# Shaping an antibody against an archaeal Hsp20 protein

The target is an archaeal protein of the Hsp20/alpha crystallin family, the small heat shock proteins.

Target sequence: MARMKDYYVIPEHHIFLSDDRTELVFEQHLPDVRREQMSVEVLEQSICLEFQPEDGVPLSRCYGLPYDVVPSESRGSFSDGRLEVRAKLKEPLGLGKRLDLIQ

Starting antibody Fv: VH: EVQLQESGPSLVKPSQTLSLTCSVTGDSARFYIQNWIRKFPGNKLEYMGYITYLGLTGYNPSLKSRISITRDTSKNQYYLQLNSVTTEDTATYYCARYESEENKEYWGQGTTLTVSS VL: DVLMTQTPLSLPVSLGDQASISCRSSQSLVDSDGDTWLEWYLQKPGQSPKLLIYKASNRASGVPDRFSGSGSGTDFTLKISRVEAEDLGVYYCFQLLHSPYTFGAGTKLELK

Here is the predicted structure of the unmutated complex.
Amino acid sequence: MARMKDYYVIPEHHIFLSDDRTELVFEQHLPDVRREQMSVEVLEQSICLEFQPEDGVPLSRCYGLPYDVVPSESRGSFSDGRLEVRAKLKEPLGLGKRLDLIQ
Amino acid sequence: EVQLQESGPSLVKPSQTLSLTCSVTGDSARFYIQNWIRKFPGNKLEYMGYITYLGLTGYNPSLKSRISITRDTSKNQYYLQLNSVTTEDTATYYCARYESEENKEYWGQGTTLTVSS
Amino acid sequence: DVLMTQTPLSLPVSLGDQASISCRSSQSLVDSDGDTWLEWYLQKPGQSPKLLIYKASNRASGVPDRFSGSGSGTDFTLKISRVEAEDLGVYYCFQLLHSPYTFGAGTKLELK
Repeated sequence: MARMKDYYVIPEHHIFLSDDRTELVFEQHLPDVRREQMSVEVLEQSICLEFQPEDGVPLSRCYGLPYDVVPSESRGSFSDGRLEVRAKLKEPLGLGKRLDLIQ
Repeated sequence: EVQLQESGPSLVKPSQTLSLTCSVTGDSARFYIQNWIRKFPGNKLEYMGYITYLGLTGYNPSLKSRISITRDTSKNQYYLQLNSVTTEDTATYYCARYESEENKEYWGQGTTLTVSS
Repeated sequence: DVLMTQTPLSLPVSLGDQASISCRSSQSLVDSDGDTWLEWYLQKPGQSPKLLIYKASNRASGVPDRFSGSGSGTDFTLKISRVEAEDLGVYYCFQLLHSPYTFGAGTKLELK
């Protein structure tokens, strides 16, 4: 029966916060990959990808996220070989506290 | 302790659509591939296709115009649909499941379908 | 399609004999990472297929050590060191690298 294989060579990817710190952004450049060859799932603490190559076994990889997200408020796009997933943070990051230095 | 059970009709007329269900019970894992395989009279096995836990499908090209594999994850059920059947589709149909993190495979008992001309 | 040629198609044995089954593929079954995507299955009468060997040479859980798989590339062998009655049935090689995944025609292991 069919098997699923983890990636041996992990494609280059980036995870970062949006400018307003309300979303995690997952970005991966996948030249020569068609949208029909992949599926993406957002979980509360991970993003999981599957790729179905033209030939070979299906590939799968899950990436851990540094913060919890809300899967139902997440969205993704694939254009020009670029996968982008935007996942809303479950809990807003708090503002920093500037300390008053005392003598 | 995953168990698979195929269900569906045992007899279908030519030109009709075959529909089979694979019910998965027990402590099933999140990361899997569900498969459909059939055995013809004369003991020839044919791989039909799969559906992954994220819903990607891979089909045998010889069946691609006729086959559909779908699922209902809330019921843990997986479906095979084969259109425009002929007597050459008479076979025993198996569903099978591979759970990748556990490195375990499970097979249903098989269900025999006859297409009578 | 990758053609999987099994020989022999029928293998009569006496219990305790050594048995050897050949499988040849029309294309290499080695992927870019060096993994070999060749499996051996046994189907006993009235049962579903059961995995014996994966990645050409690894025994599946619960498979006795009298079963061994070998080979690489396009030429593969399954050996049974001492055939027991529970080993009778039809053996299939299966490739799962190239679409469509394909089985060999089967080798029936049966008593003389």

The site combines the target's N-terminal tail, Met1 to Tyr8, with the strands and loops around Gln37–Glu41 and Cys48–Cys62. Numbering runs sequentially along each chain; antibody residues are marked heavy or light, and all others belong to the target. Every structure and binding outcome here is a computational estimate, and none has been measured.

## The N-terminal pocket and CDR-H2

What does light Phe94→Lys do, at a residue that packs against Met1? The mutant is expected to be a far weaker binder. The lysine makes no steady contact, and light Tyr41 loses its hydrogen bond to the Met1 backbone. A charge probably suits this largely hydrophobic pocket poorly.

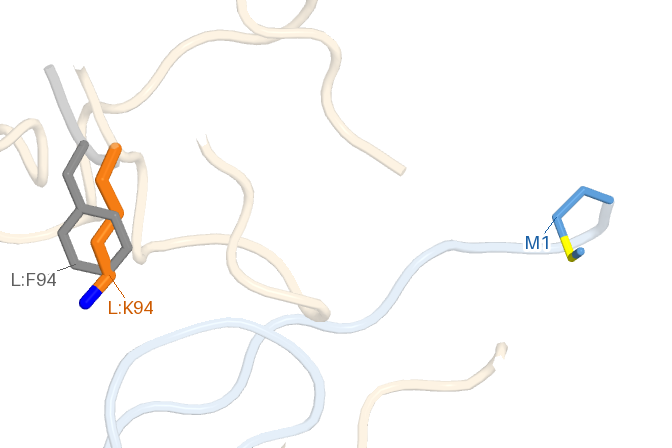
Light Phe94→Lys beside Met1, with the old side chain gray, the new one orange and target residues blue. Here and below, any dashes link polar atoms that lie close in one sampled model; the text follows the consensus of the predictions, so the two can differ.

How about heavy Asn35→Tyr/light Asp35→Glu? The asparagine touches Met1 and hydrogen-bonds to the Ala2 backbone, while the aspartate forms a salt bridge with Lys5. The calculation strongly disfavors the pair and finds no reliable binding arrangement. Tyrosine may crowd the tail, but either mutation could be responsible.

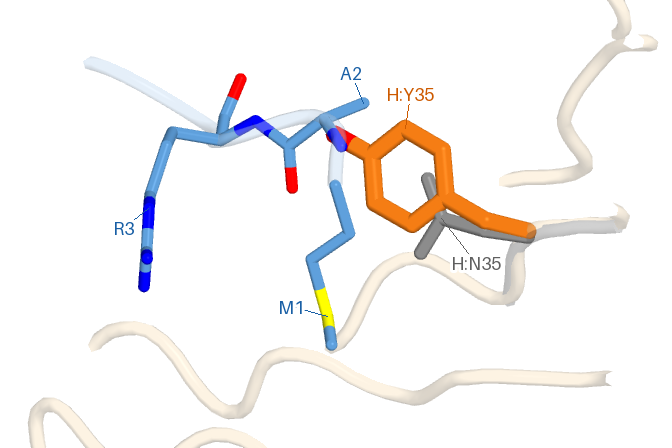
Heavy Asn35→Tyr, overlaid on the earlier pose, with Met1, Ala2 and Arg3.

Heavy Leu54 lies against Ser39, Glu41, Leu49 and Glu50, its backbone hydrogen-bonded to Ser39. What follows from heavy Leu54→Asp? A much weaker binder is expected, with no dependable model of the complex. Aspartate offers less nonpolar surface and is probably repelled by the neighboring glutamates.

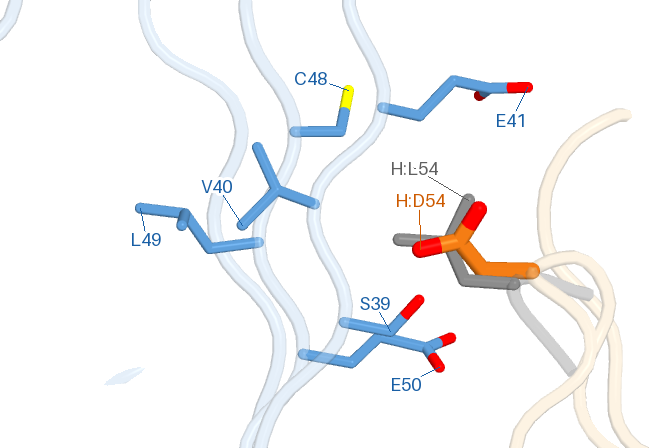
Heavy Leu54→Asp, overlaid on the earlier pose, near Ser39, Glu41, Leu49 and Glu50.

What happens with heavy Tyr50→Phe/light Tyr101→Phe? Both tyrosines touch Ala2, and heavy Tyr50 also contacts Pro58 and hydrogen-bonds to Gln52. This mutant is heavily disfavored by the calculation, and its placement is uncertain. The rings remain but the hydroxyls go, so losing the bond to Gln52 is a plausible cause, though neither mutation is tested alone.

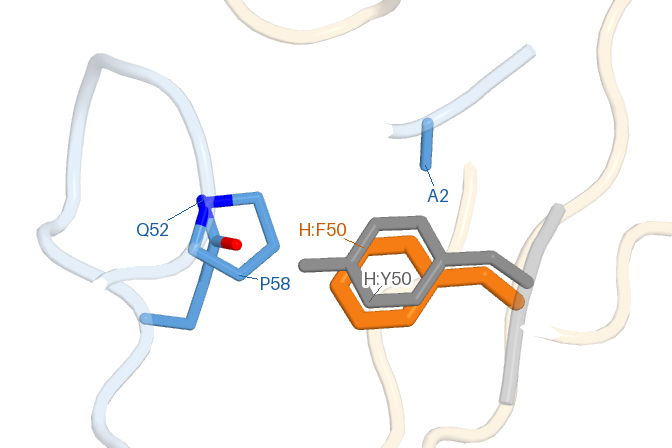
Heavy Tyr50→Phe with Ala2, Gln52 and Pro58.

Heavy Leu56 nestles among Gln37, Met38, Ser39, Glu50 and Phe51, and light His98 hydrogen-bonds to Asp55. How does heavy Leu56→Tyr/light His98→Arg fare? It is expected to bind far more weakly, and no trustworthy complex emerges. Arginine could in principle pair with Asp55, but both new side chains need more room, and this mutant cannot separate their effects.

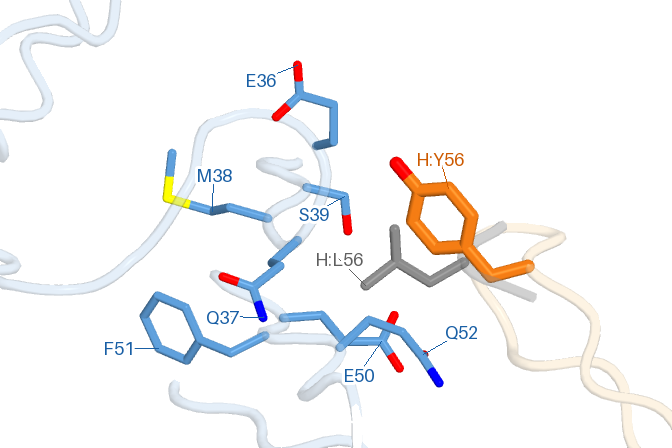
Heavy Leu56→Tyr amid Gln37, Met38, Ser39, Glu50 and Phe51.

What about heavy Asn35→Leu alone, back at the contact with Met1 and the Ala2 backbone? The calculation disfavors it sharply and settles on no clear pose. Leucine is close to asparagine in size but has no amide. Together with the earlier tyrosine mutant, this suggests that the position needs a compact hydrogen-bonding group.

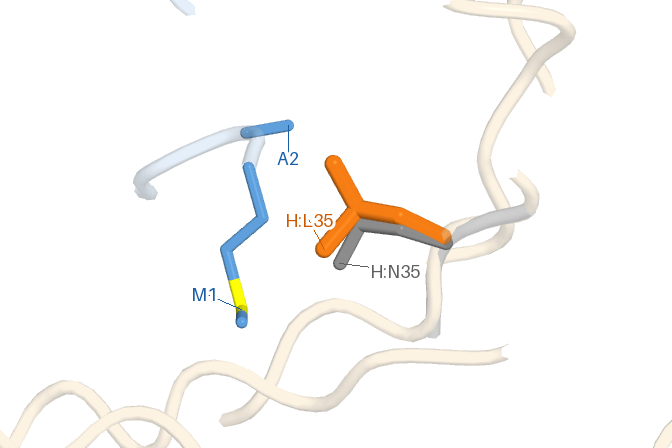
Heavy Asn35→Leu, overlaid on the earlier pose, beside Met1 and Ala2.

## The rim of the interface

Light Leu97 meets Gly56 through a hydrogen bond between their backbones. What does light Leu97→Tyr change? Expected binding stays about the same. The bond persists and the ring adds packing against Gly56, to no clear benefit. A backbone contact probably leaves some freedom in the choice of side chain.

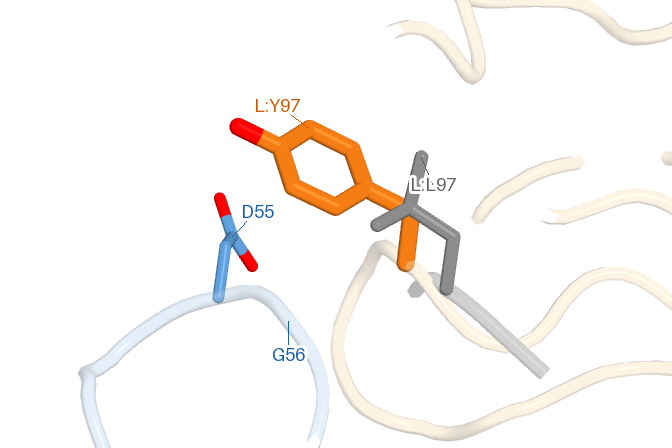
Light Leu97→Tyr near Asp55 and Gly56.

And heavy Phe31→Leu, where the ring rests on Cys62? The calculation rates the two designs about equally. Leucine has no lasting contact with the target, while the heavy Leu54 backbone gains a hydrogen bond to Glu50. Either the Cys62 contact contributes little or the new bond offsets its loss.

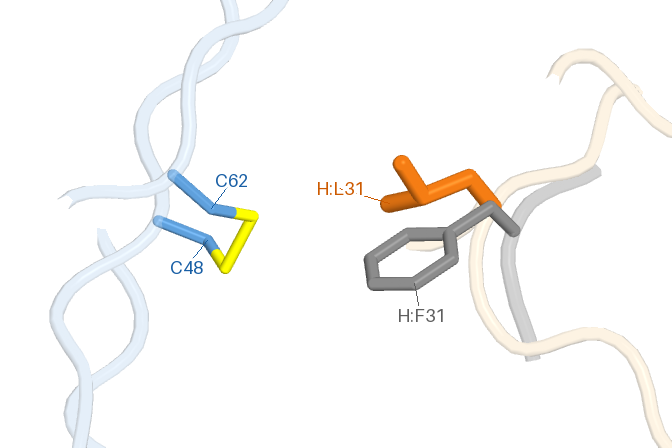
Heavy Phe31→Leu near Cys48 and Cys62.

Light Asp33 forms a salt bridge with Lys5 and touches Tyr8, while light His98 bonds to Asp55. Where does light Asp33→Phe/His98→Lys lead? To a mutant expected to be a much weaker binder, without a credible pose. Phenylalanine gives up the charge pairing, and lysine may not reproduce the histidine's geometry; either could account for the result.

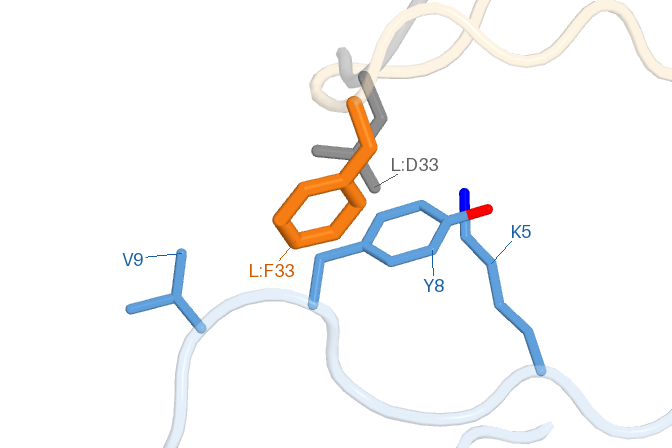
Light Asp33→Phe with Lys5, Tyr8 and Val9.

Light Asn58 has no regular partner on the target, so what comes of light Asn58→Glu? The calculation shows no real preference. Glutamate finds no partner either, and its charge is probably too distant to matter, although light His98 loses its packing on Asp55. The starting antibody remains the best design so far.

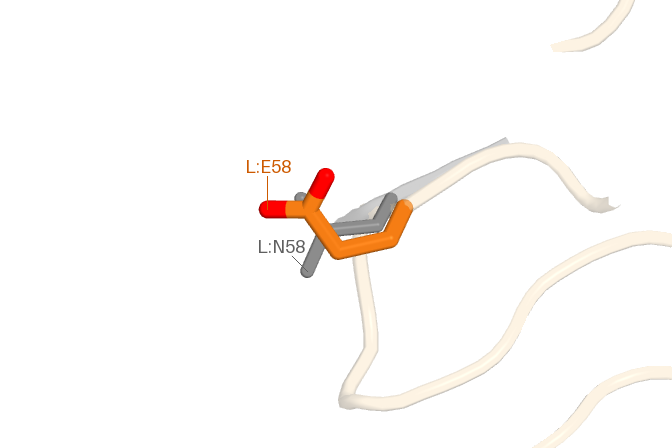
Light Asn58→Glu, with no target residue close enough to be drawn.

## Heavy position 56 and the surroundings of Met1

What does heavy Leu56→Tyr do by itself, in the niche between Gln37–Ser39 and Glu50–Phe51? Expected binding falls steeply, and the complex cannot be modelled with confidence. This mutation is therefore enough to explain the earlier result with light His98→Arg, leaving the arginine's own effect unknown.

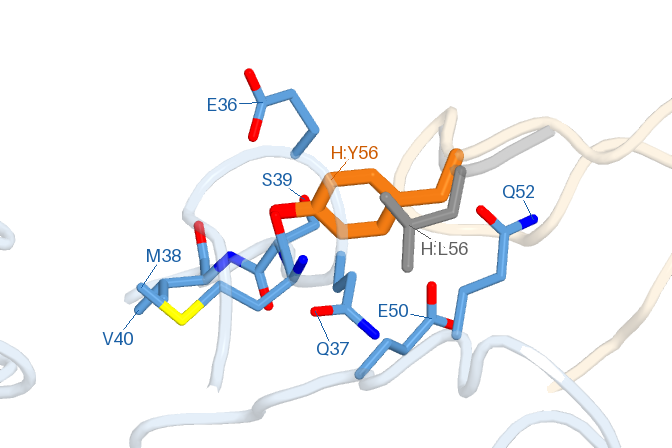
Heavy Leu56→Tyr, overlaid on the earlier pose, near Gln37, Met38, Ser39 and Glu50.

How does heavy Leu56→Phe compare in that same niche? It too is strongly disfavored by the calculation, with no secure placement. Since phenylalanine has no hydroxyl, the likely difficulty is the rigid, flat ring replacing a branched aliphatic side chain.

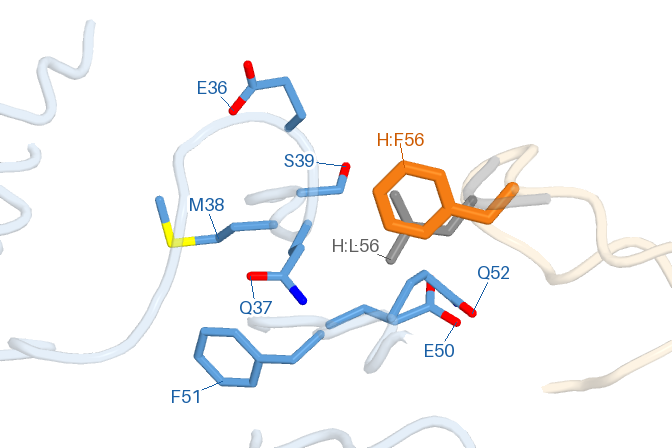
Heavy Leu56→Phe among Gln37, Met38, Ser39, Glu50 and Phe51.

Returning to the ring against Met1, what is the effect of light Phe94→Val? The mutant is expected to bind about as well as the best design so far, and is not carried forward. Valine still touches Met1, which gains heavy Ile37 as a neighbor and loses heavy Ala96, Tyr98 and Glu105. Set beside the lysine result, this suggests that nonpolar character matters more here than aromaticity.

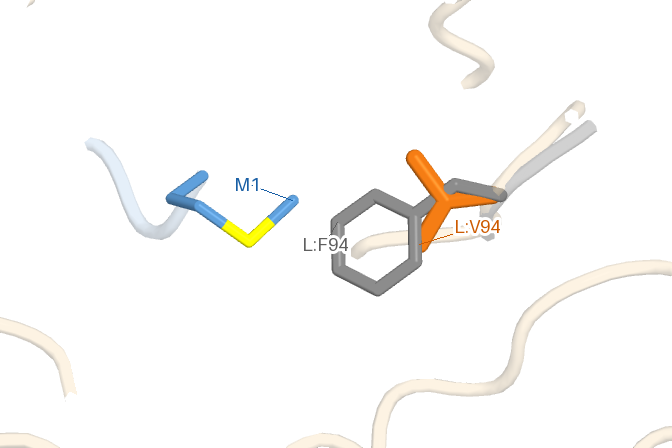
Light Phe94→Val next to Met1.

Heavy Gly58 only grazes Gln52, whereas heavy Glu105 touches Met1 and forms a salt bridge with Arg3. What should we make of heavy Gly58→Ser/Glu105→Gln? It is expected to be a stronger binder and becomes the best design so far. Serine still only brushes Gln52; glutamine keeps the Met1 contact without the salt bridge. Other packing shifts, with heavy Ile37 reaching Met1 and heavy Phe31 reaching Ser60. Removing a charge beside Met1 may help, but the contacts give no clear explanation, and neither mutation can be credited alone.

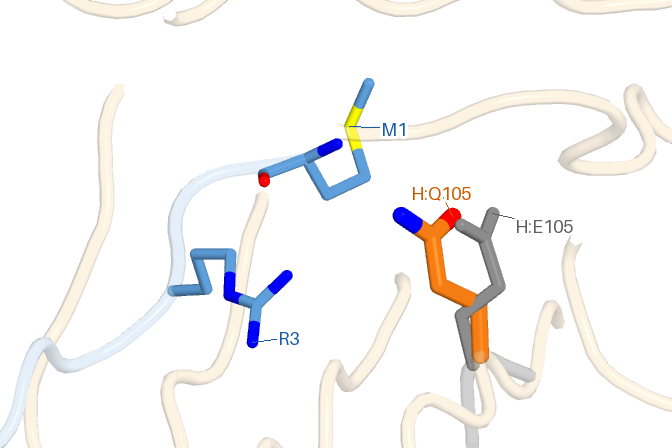
Heavy Glu105→Gln with Met1 and Arg3.

On this new background, heavy Leu56 touches Gln52 as well as its earlier neighbors, and heavy Gln105 lies against Met1. What does heavy Leu56→His/Gln105→Leu bring? The calculation disfavors it by a wide margin and yields no convincing complex. Histidine fits the pattern of rings faring poorly at heavy position 56, though the new leucine could also contribute.

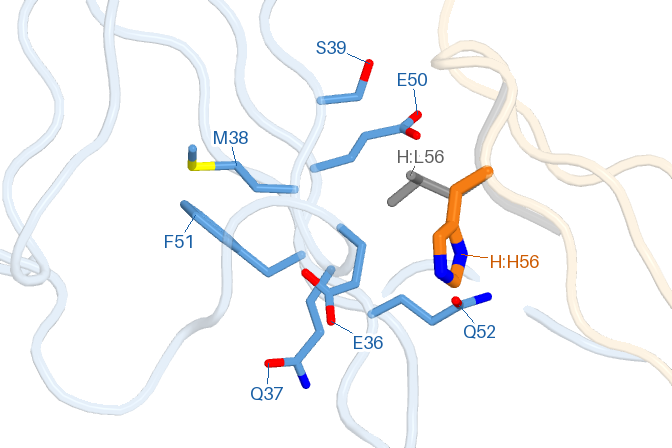
Heavy Leu56→His, overlaid on the earlier pose, near Gln37, Met38, Ser39, Glu50, Phe51 and Gln52.

## Glu41 and the Gln52–Gly56 loop

In the best design so far, heavy Tyr53 packs against Glu41 and hydrogen-bonds to it, while its backbone bonds to Glu50. How does heavy Tyr53→Arg turn out? The calculation favors it, and the mutation is kept. Arginine forms a salt bridge with Glu41, and elsewhere heavy Ser100 gains a backbone hydrogen bond with Arg3. A positive charge probably complements this acidic patch, consistent with the poor showing of aspartate at neighboring heavy position 54.

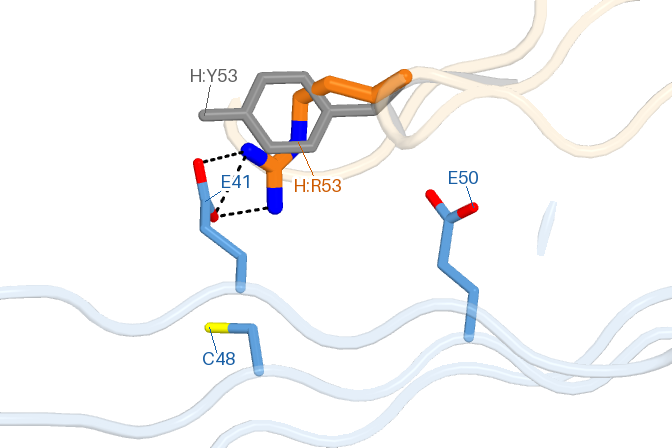
Heavy Tyr53→Arg with Glu41, Cys48 and Glu50.

Light Ser99 reaches Asp55 through a backbone hydrogen bond. What results from light Ser99→Arg? A stronger binder is expected, so this mutation is carried forward too. The backbone bond survives, while arginine lies along Gln52 and hydrogen-bonds to the backbones of Pro53, Glu54 and Gly56. Its long side chain and guanidinium group probably help by reaching carbonyl oxygens that serine cannot; no salt bridge is seen.

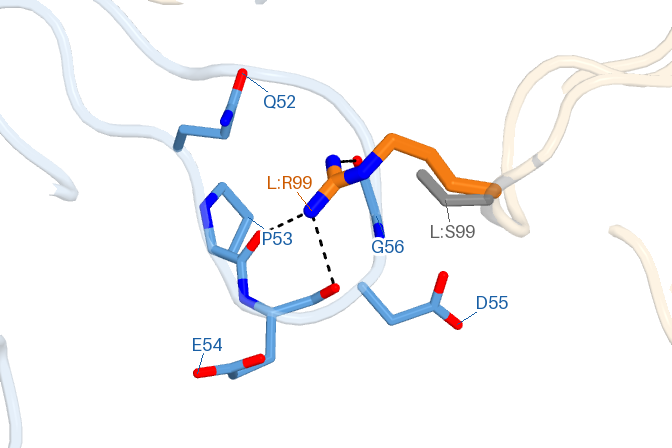
Light Ser99→Arg with Gln52, Pro53, Glu54, Asp55 and Gly56.

## What this target asks of a binder

The best design overall carries heavy Tyr53→Arg/Gly58→Ser/Glu105→Gln and light Ser99→Arg. It is expected to be a far stronger binder than the starting antibody, and its interface is modelled with confidence.

Final sequence: VH: EVQLQESGPSLVKPSQTLSLTCSVTGDSARFYIQNWIRKFPGNKLEYMGYITRLGLTSYNPSLKSRISITRDTSKNQYYLQLNSVTTEDTATYYCARYESEENKQYWGQGTTLTVSS VL: DVLMTQTPLSLPVSLGDQASISCRSSQSLVDSDGDTWLEWYLQKPGQSPKLLIYKASNRASGVPDRFSGSGSGTDFTLKISRVEAEDLGVYYCFQLLHRPYTFGAGTKLELK

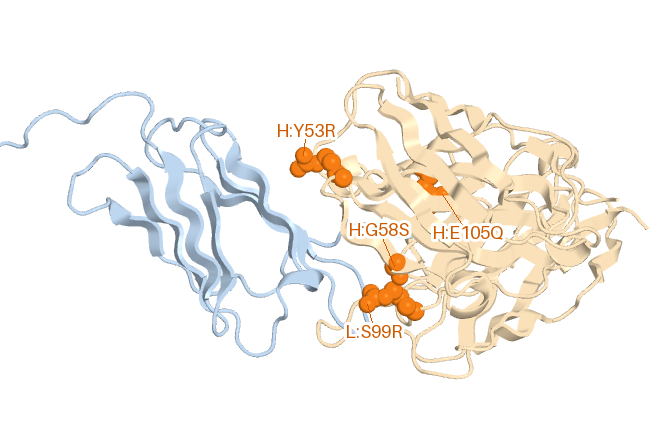
The whole final complex, with the target pale blue, the antibody pale orange and the side chains that differ from the start as orange spheres.

Around the target's N-terminus, the predictions favor a largely nonpolar pocket for Met1, with phenylalanine or valine at light 94, and heavy Asn35 bonded to the Ala2 backbone. Along the strands, they favor leucine at heavy 54 and 56. Arginine is preferred at heavy 53, facing Glu41, and at light 99, facing the backbone of the Pro53–Gly56 loop. Heavy Ser58 and Gln105 are favored as a pair.

On evidence from paired mutations only, the predictions also support retaining heavy Tyr50, light Tyr101, light His98 and light Asp33 and Asp35 around Lys5. Heavy 31, light 58 and light 97 tolerate the substitutions tried. The changes they disfavor are lysine in the Met1 pocket, loss of the amide at heavy 35, a negative charge at heavy 54 and an aromatic ring at heavy 56.